User: The target is Prp, a ribosomal processing cysteine protease from Eubacteriales, perhaps only one domain of it. The binder is an antibody Fv, and residues are numbered straight along each chain shown.
Target sequence: MIHTVVFRDQEDRVRGFHISGHAGYGQAGEDVVCAAVSMLAINTANAIERLAEDRFSMTADDEKGDMLYSVEGIPSREASLLLEALVLGLEGMADDENYAEYIDLTFQEV
Starting design, VH and VL: VH: QVQLQQSGAELVKPGASVKLSCKASGYDFTFYEMNWVRQRPEQGLEWIGWIQPYSGKTQYNEKFKGKATLTTDTSSSTAYMQLSRLTSEDSAVYFCARNDFLNEEIYWGQGTLVTVSA VL: DIVMTQSPATLSVTPGDRVSLSCRASQSVSENLHWYQQKSHESPRLLIKYATKLDSGIPSRFSGSGSGSDFTLSINSVEPEDVGVYYCQNVYGKTLTFGAGTKLELK

Structure prediction before any mutation:
């Protein structure tokens, strides 16, 4: 089960996310969800770094599949859009009948 | 409790280098960027630069490029700033500071006095 | 780099006065601005975060306003313990520059 937590502030802006959990290597459905979530998270972090002005904090452990990410300060328009695109992707997987059993999505107010 | 413990006062000669330390405790050192700030006697705060401990990436105020070098040692949760080619203009108190953007908190070290004297 | 300009450089006040301190950024920083108080021989203390949000434990006589490039720190009734230097800081983008400060002193 892959656990995803999205941090939103009181104005409902996405401030960051935490990806964790064991994907259960060797099962095709879990492998697909793990790869998709990893690509979404890594691409979002890279896109904010290259395409936005925002600073961010991040740590990752590839062996554990753990990634913690936060935009520093109030997100720019560009970073907000990229983070909402991440949420859209996570929601799509969590709502999909083929993938929903492998991914958990929760929201935490910060 | 989040704490930033800085190294003790330094008395150095012009032209030398010094390496200041800032030891962090009470939080995940690798996650949060570390900032360094200078305050010369009876003068204002000057931002020097920041470092991301997880990646080693840095950003410097242009004024301090070539003067300051920021590094970290994640195994000891310690940030370092090396100041090179010291002059009397580098005599100041140097602070480390860490922002917590999720909780919107800022934590400051106690400062390190550097005195450059012939 | 974003240049932060504070005015006045020094402000002499009597306890009970209402005062306003100005900070202007050389370009828009939206709401990404902090205000600090520094008393003699102390580390800076965060007062106002993101232009308007009072930090925990800061007295309600302090308030912040503004957005974009023009910001104001207000003290609605100055107390003797408010003596010190007040700095604004840009926290937009990759550089985190401070203003030169406004010194608040008693007459």
How does this design sit on the target?

Model: Every structure and binding effect here is a structure model's plausible guess, not a measurement, and whether any design really binds is unknown. In the modelled complex, VH covers most of the site. VH F31 lies against the target's S57, M58, L68 and Y69, and its backbone hydrogen-bonds to S57. VH Y54 rests on M58, while the side chain of VH Q52 hydrogen-bonds to the backbone of F56. Charge matters too: VH E33 pairs with the target's R55, though it also sits near the like-charged E72, and VH K57 pairs with E49. VH F101 covers E72 and G73, and VH L102 meets S70. On the light chain, VL N32 hydrogen-bonds to the backbone of I74, VL Y50 covers G73 and I74, VL L96 lies on R55, and the backbone of VL G93 hydrogen-bonds to R55.

User: Take that as the parent, meaning the best design so far. The first step is VH Y32T/VL Y50R. What happens?

Model: VH Y32 only grazes the target's S57, whereas VL Y50 lies over G73 and I74. Together the swaps are predicted to impair binding, so the parent stays. The model can't place the variant reliably, so no new contacts can be read. A likely factor is that charged arginine suits the greasy side chain of I74 less well than an aromatic ring.

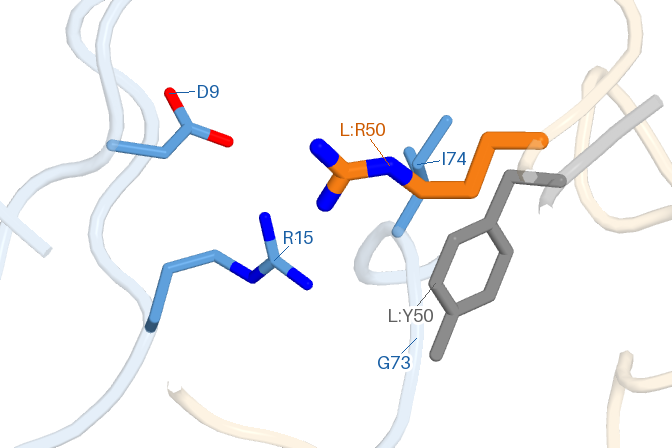
Close-up of VL Y50R, with the old side chain gray, the new one orange and the target's D9, R15, G73 and I74 blue. Here and below, any dashes link polar atoms that lie close in one sampled model; some don't hold up in repeat predictions, and the text doesn't count them.

User: Next comes VH F101E/VL Y50L, on the same parent.

Model: Both old residues are aromatic: VH F101 covers the target's E72 and G73, and VL Y50 covers G73 and I74. This pair is predicted to improve binding, and it becomes the new parent. VL L50 still rests on I74, a plausible greasy match. VH E101 lies against E72, where two negative charges should repel, so it is an unlikely source of the gain. Elsewhere VH T30 now hydrogen-bonds to T59 and VH Y54 reaches A60, while VH F31 trades its bond to S57 for a backbone-to-backbone one with M58. The two swaps can't be credited separately.

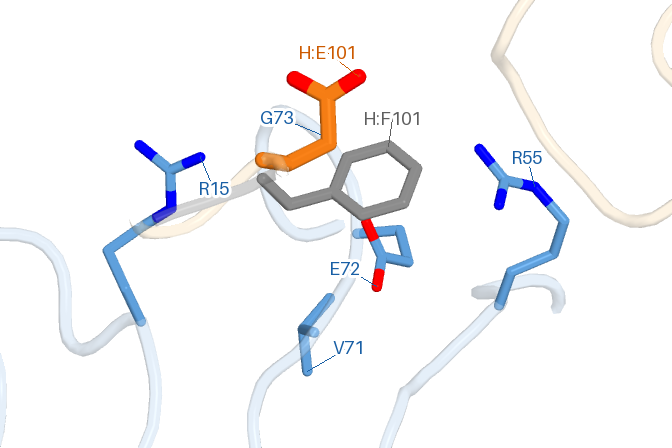
Close-up of VH F101E with the target's R15, R55, V71, E72 and G73.

User: From the new parent, what does VH S55R/VL N32E do?

Model: VH S55 has no steady contact, but the side chain of VL N32 hydrogen-bonds to the backbone of the target's I74. By the model, the variant is far less likely to bind, and the parent is kept. No dependable placement emerges. Glutamate may be a poor stand-in for asparagine here, since it brings a negative charge where a neutral side chain sat.

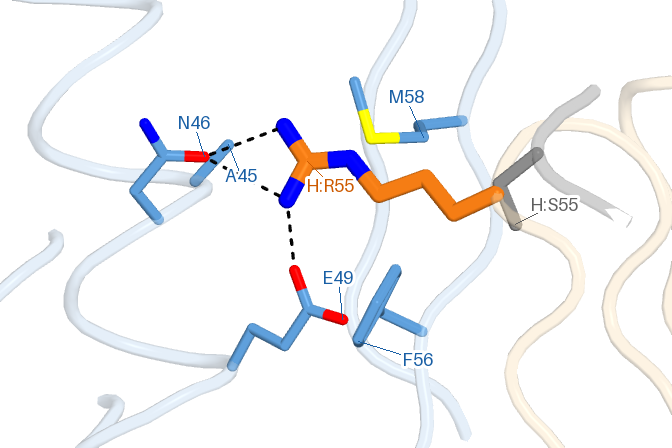
Close-up of VH S55R with the target's A45, N46, E49, F56 and M58.

User: And VH Y54S/VL L96Y?

Model: VH Y54 now spreads over the target's M58, T59 and A60, and VL L96 lies on R55. Predicted affinity decreases sharply, so neither swap is carried forward. The new contacts can't be trusted, but serine is probably too small to replace tyrosine's broad cover.

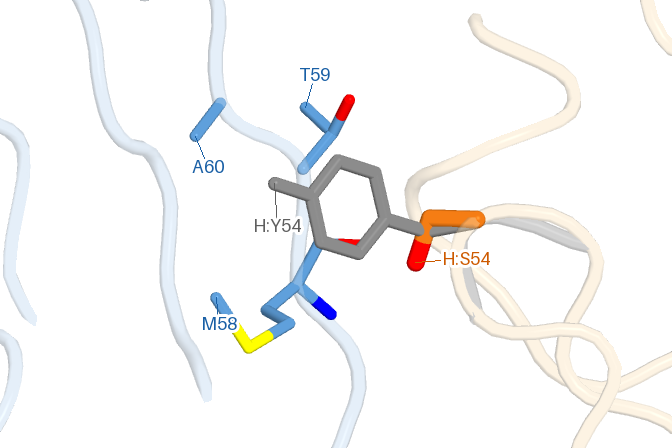
Close-up of VH Y54S, laid onto the earlier design's pose, with the target's M58, T59 and A60.

User: What about two light-chain swaps, VL N32K/G93R?

Model: These positions supply two hydrogen bonds: the VL N32 side chain to the backbone of I74, and the VL G93 backbone to R55. The pair is predicted to impair binding severely, and the parent holds. Again the variant has no reliable placement. One plausible problem is VL R93, which puts a bulky positive charge near the target's own arginine.

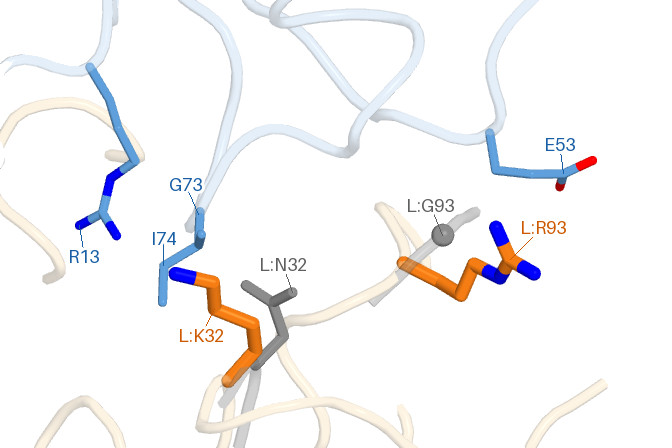
Close-up of VL N32K/G93R, laid onto the earlier design's pose, with the target's R13, E53, G73 and I74.

User: Back to the heavy chain: VH F31Y/K57L.

Model: VH F31 lies against the target's S57, M58, T59, L68 and Y69, and its backbone bonds to that of M58. VH K57 pairs with E49. Predicted affinity hardly moves, so the parent stays. VH Y31 keeps most of the packing and the backbone bond, loses Y69, and gains hydrogen bonds to S70. VH L57 only skims E49 and F56, because leucine can't form a salt bridge. Perhaps tyrosine's new bonds offset that loss. VH Q52 also settles against F56, and VL K94 against E53.

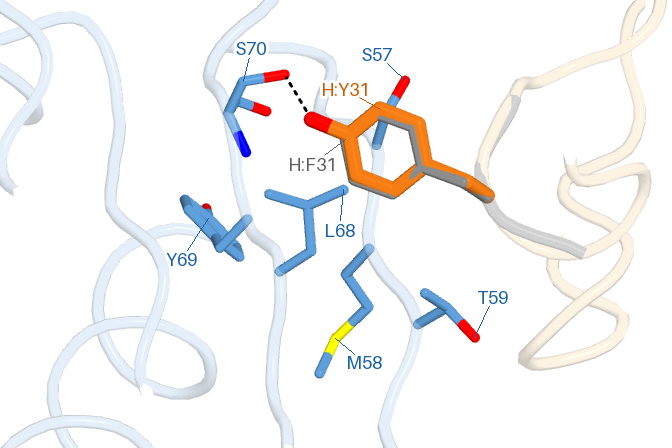
Close-up of VH F31Y with the target's S57, M58, T59, L68, Y69 and S70.

User: If VH K57 becomes tyrosine instead, with VL G93D alongside?

Model: The old contacts are the salt bridge to the target's E49 and the VL G93 backbone bond to R55. This variant is much less likely to bind, by the model, and is dropped. Its contacts can't be read. Tyrosine loses the salt bridge, but so did leucine at little predicted cost, so suspicion falls more on VL D93. Opposite charge to R55 evidently isn't enough to rescue the pair.

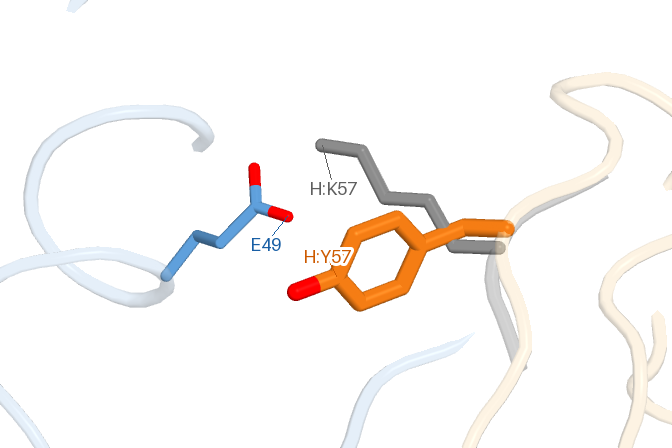
Close-up of VH K57Y, laid onto the earlier design's pose, with the target's E49.

User: Then VH E33W/VL N32Y?

Model: VH E33 forms a salt bridge with the target's R55, and VL N32 holds the backbone of I74. Predicted affinity falls a long way, and the parent remains. No new placement is dependable. Tryptophan has no charge with which to answer R55, which may be part of the trouble.

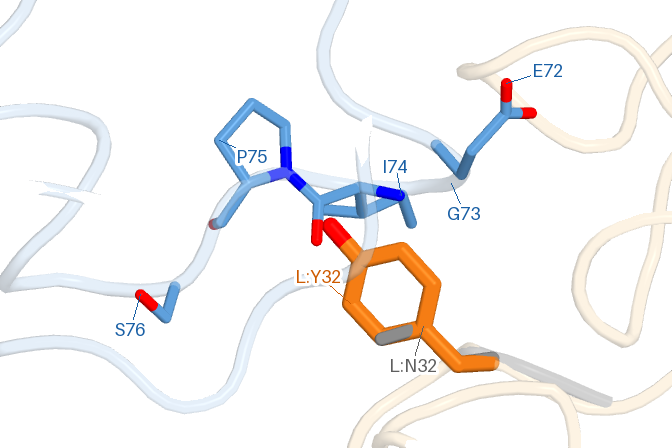
Close-up of VL N32Y, laid onto the earlier design's pose, with the target's E72, G73, I74, P75 and S76.

User: Try arginine twice: VH Y54R/VL K94R.

Model: VH Y54 covers the target's M58, T59 and A60, while VL K94 makes only light contact with E49, E53, D54 and R55. The model expects much weaker binding, so the parent is unchanged. It offers no trustworthy new contacts. As VL K94R keeps its positive charge, the likelier culprit is VH Y54R, which swaps an aromatic ring for a charged chain.

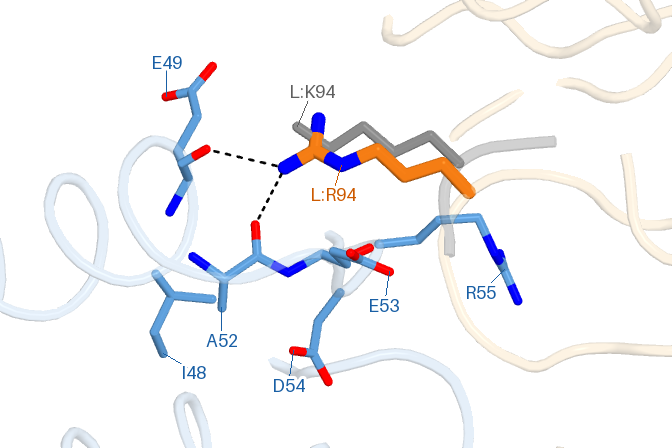
Close-up of VL K94R with the target's I48, E49, A52, E53, D54 and R55.

User: Now VH Y32L/E101P.

Model: VH Y32 grazes the target's S57, and VH E101 lies against the like-charged E72. The pair is predicted to improve binding greatly, and both swaps enter the new parent. VH L32 still only grazes S57. VH P101 rests on S70 and E72, and VH N99 now hydrogen-bonds to E72, as the VL V91 backbone does to R55. Removing a negative charge beside E72 is a likely help, though the two swaps weren't separated.

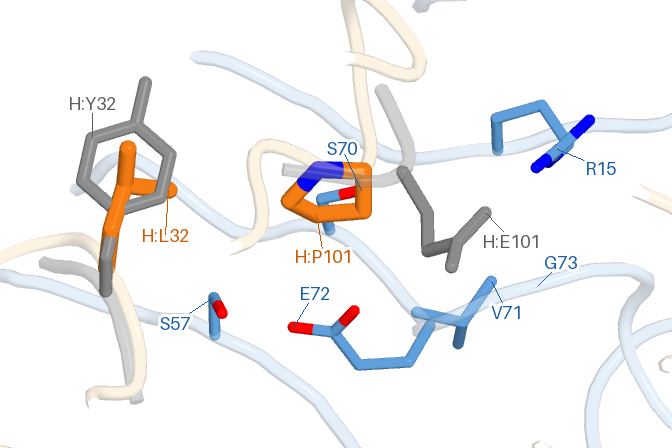
Close-up of VH E101P/Y32L with the target's R15, S57, S70, V71, E72 and G73.

User: On this parent, VH Y54S comes back, now with VL L96I.

Model: VH Y54 still covers the target's M58, T59 and A60, and VL L96 lies on R55. Predicted affinity decreases by a large margin, and the parent stands. This time the contacts are readable. VL I96 keeps R55, but VH S54 touches only T59 and hydrogen-bonds to the backbone of M58. The bond from VH T30 to T59 disappears, as does VL E31's contact with I74. Serine's small size is the likelier weakness.

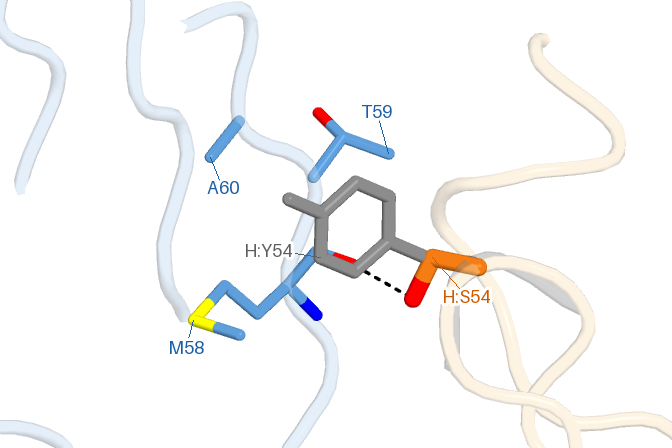
Close-up of VH Y54S with the target's M58, T59 and A60.

User: And VH F31Y again, with VL L50I?

Model: VH F31 has the same broad contacts as before, including the target's Y69, and VL L50 rests on I74. The model sees no real change in binding, so the parent is kept. VH Y31 again gives up Y69 and gains a hydrogen bond to S70, and VL I50 stays on I74. Both swaps preserve the basic character, aromatic at one position and greasy at the other. VH L102 also picks up R15, while VL E31 lets go of I74.

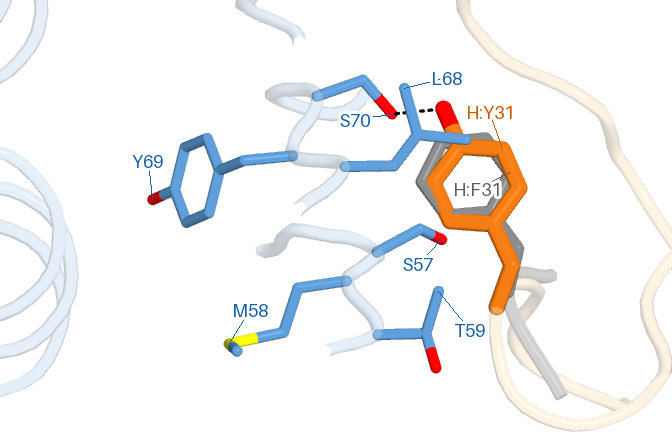
Close-up of VH F31Y with the target's S57, M58, T59, L68, Y69 and S70.

User: What of VH L102F/VL Y92T?

Model: VH L102 sits against the target's F7 and S70, and VL Y92 just brushes E53. Binding is predicted to stay about level, which leaves the parent in place. VH F102 keeps both contacts and adds L68, as a larger greasy side chain might. VL T92 has no steady contact, so little was lost there.

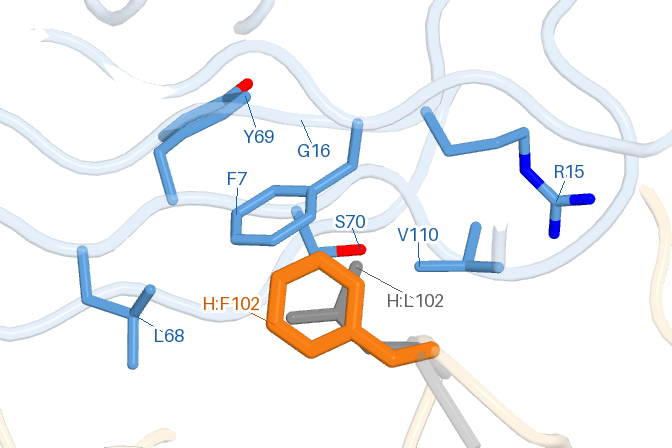
Close-up of VH L102F with the target's F7, R15, G16, L68, Y69, S70 and V110.

User: Next, two larger side chains: VH Y54W/VL G93L.

Model: VH Y54 covers the target's M58, T59 and A60, and the VL G93 backbone bonds to R55. The pair is predicted to impair binding badly, so the parent survives. VH W54 shifts onto F56 and S57. VL L93 keeps the backbone bond and leans on E53 and D54, poor company for a greasy side chain. The bonds from VH T30 to T59 and from VH Q52 to the F56 backbone are lost, as is VH F31's contact with Y69. New contacts from VH L102 to L68, VL Y92 to S76 and VL K94 to E53 evidently don't compensate. Tryptophan's extra bulk may displace its neighbours.

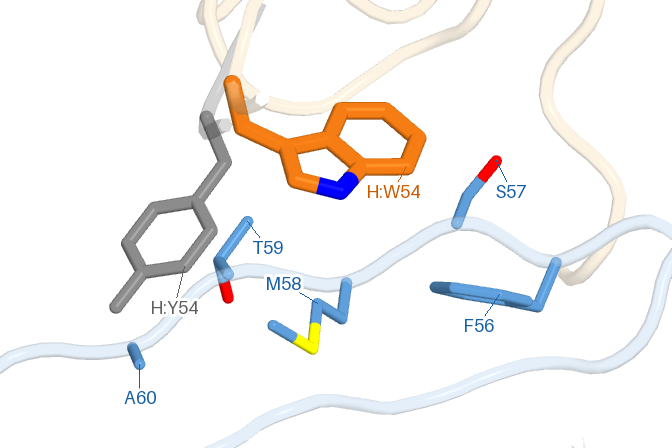
Close-up of VH Y54W with the target's F56, S57, M58, T59 and A60.

User: A gentler change there is VH Y54F, joined by VL N32R.

Model: The old residues are the tyrosine over the target's M58, T59 and A60, and the asparagine bonded to the backbone of I74. The variant is far less likely to bind, by the model, and the parent remains. No placement is reliable. VH Y54F removes only a hydroxyl, so the bulkier, charged VL R32 looks the more probable cause, without proof.

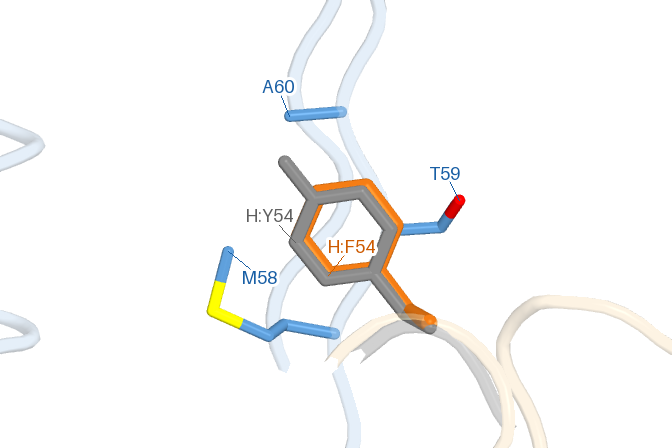
Close-up of VH Y54F, laid onto the earlier design's pose, with the target's M58, T59 and A60.

User: Then VH Y54F/P101F?

Model: VH P101 rests on the target's S70 and E72, and VH Y54 is as before. Predicted affinity drops steeply, and the parent holds. VH F54 keeps all three of its contacts. VH F101 moves onto E72 and G73, and VH L102 reaches V110, but the hydrogen bonds from VH T30 to T59 and VH N99 to E72 vanish. Those losses may explain the drop, though not which swap causes it.

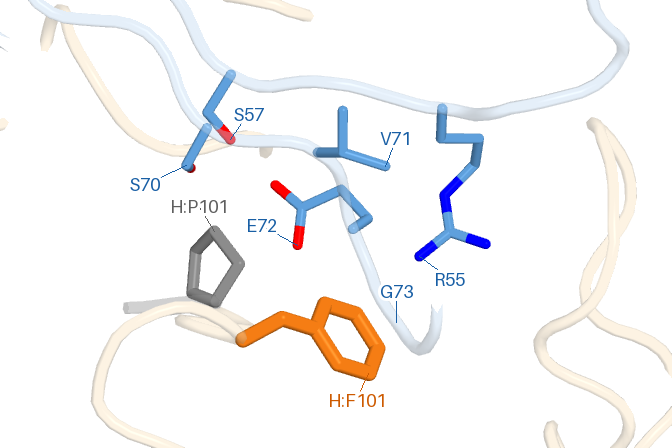
Close-up of VH P101F with the target's R55, S57, S70, V71, E72 and G73.

User: How about VH L32F/Q52I?

Model: VH L32 grazes the target's S57, and the side chain of VH Q52 hydrogen-bonds to the backbone of F56. The model predicts weaker binding, so the parent stays. VH F32 still grazes S57, while VH I52 has only slight contact with F56 and M58. Isoleucine's side chain can't hydrogen-bond, a likely reason. The backbone of VH F31 also switches its bond from M58 to S57.

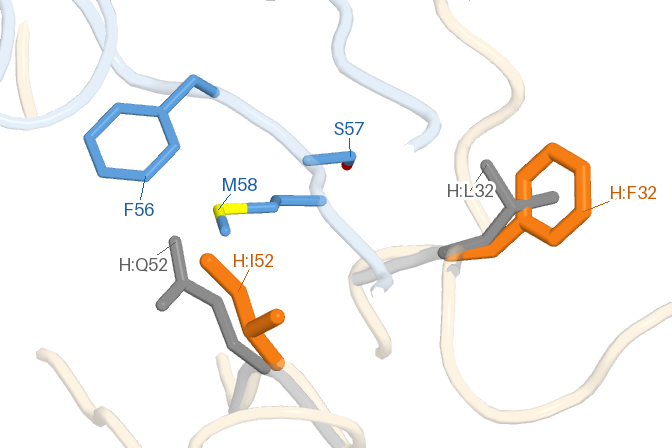
Close-up of VH Q52I/L32F with the target's F56, S57 and M58.

User: And VH F31I/VL N32S?

Model: VH F31 spans the target's S57, M58, T59, L68 and Y69, and VL N32 bonds to the backbone of I74. Binding is predicted to suffer heavily, and the parent is retained. The model gives no settled placement. Isoleucine lacks the aromatic ring and serine is shorter than asparagine, so either could contribute.

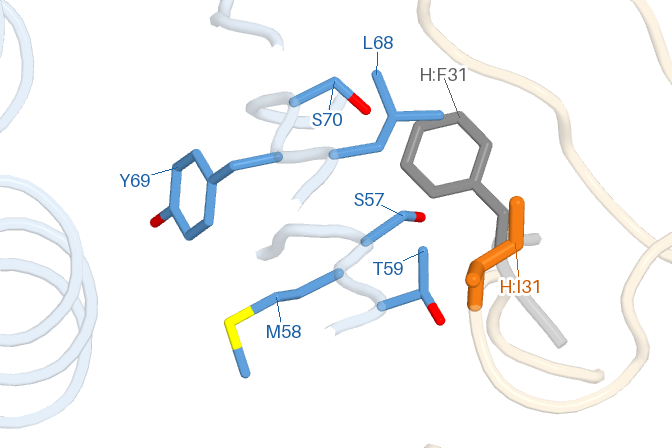
Close-up of VH F31I with the target's S57, M58, T59, L68, Y69 and S70.

User: Which design stands at the end?

Model: The parent from VH Y32L/E101P does. Relative to the start it carries VH Y32L, VH F101P and VL Y50L, and it is far more likely to bind than the start, by the model.
Final design, VH and VL: VH: QVQLQQSGAELVKPGASVKLSCKASGYDFTFLEMNWVRQRPEQGLEWIGWIQPYSGKTQYNEKFKGKATLTTDTSSSTAYMQLSRLTSEDSAVYFCARNDPLNEEIYWGQGTLVTVSA VL: DIVMTQSPATLSVTPGDRVSLSCRASQSVSENLHWYQQKSHESPRLLIKLATKLDSGIPSRFSGSGSGSDFTLSINSVEPEDVGVYYCQNVYGKTLTFGAGTKLELK

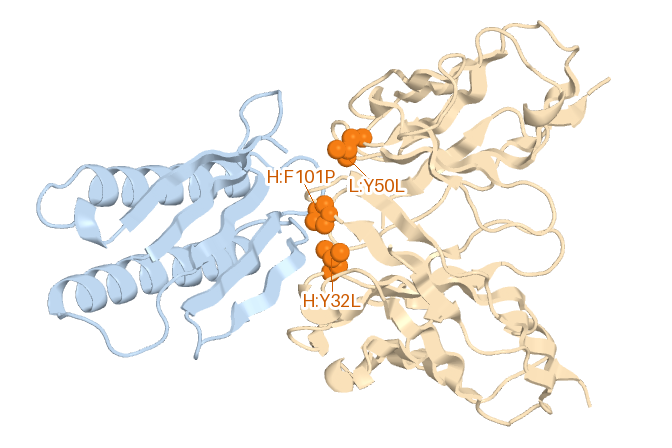
The whole final complex, with the target pale blue, the binder pale orange and the side chains that differ from the start shown as orange spheres.

User: So what does this target want from a binder?

Model: The predictions favor an aromatic residue at VH 31, over the target's S57 to T59 and L68. Phenylalanine and tyrosine score alike there, while isoleucine fails in company with another swap. They favor tyrosine at VH 54, over M58 to A60. Serine, arginine, tryptophan and phenylalanine all come with large predicted losses, though always beside a second swap, and the case against phenylalanine is the least certain.

Around the edge, they favor polar partners: glutamate at VH 33 for R55, glutamine at VH 52 for the F56 backbone, and asparagine at VL 32 for the I74 backbone. Every replacement tried at these three sits in a losing pair. Glycine at VL 93 also looks worth keeping, as arginine, aspartate and leucine all fall in losing pairs. Lysine at VH 57 pairs with E49 but seems less critical, since leucine is tolerated alongside VH F31Y.

Near E72, proline at VH 101 is favored over glutamate, and avoiding another negative charge there is sensible. A greasy residue suits VL 50 against I74, with leucine and isoleucine about equal, and VH 102 accepts leucine or phenylalanine. What to avoid, then, is charge over the greasy patches, lost hydrogen bonds at VH 52 and VL 32, and side chains added at VL 93. Because the swaps came in pairs, single swaps would be the clearest next test of each lesson.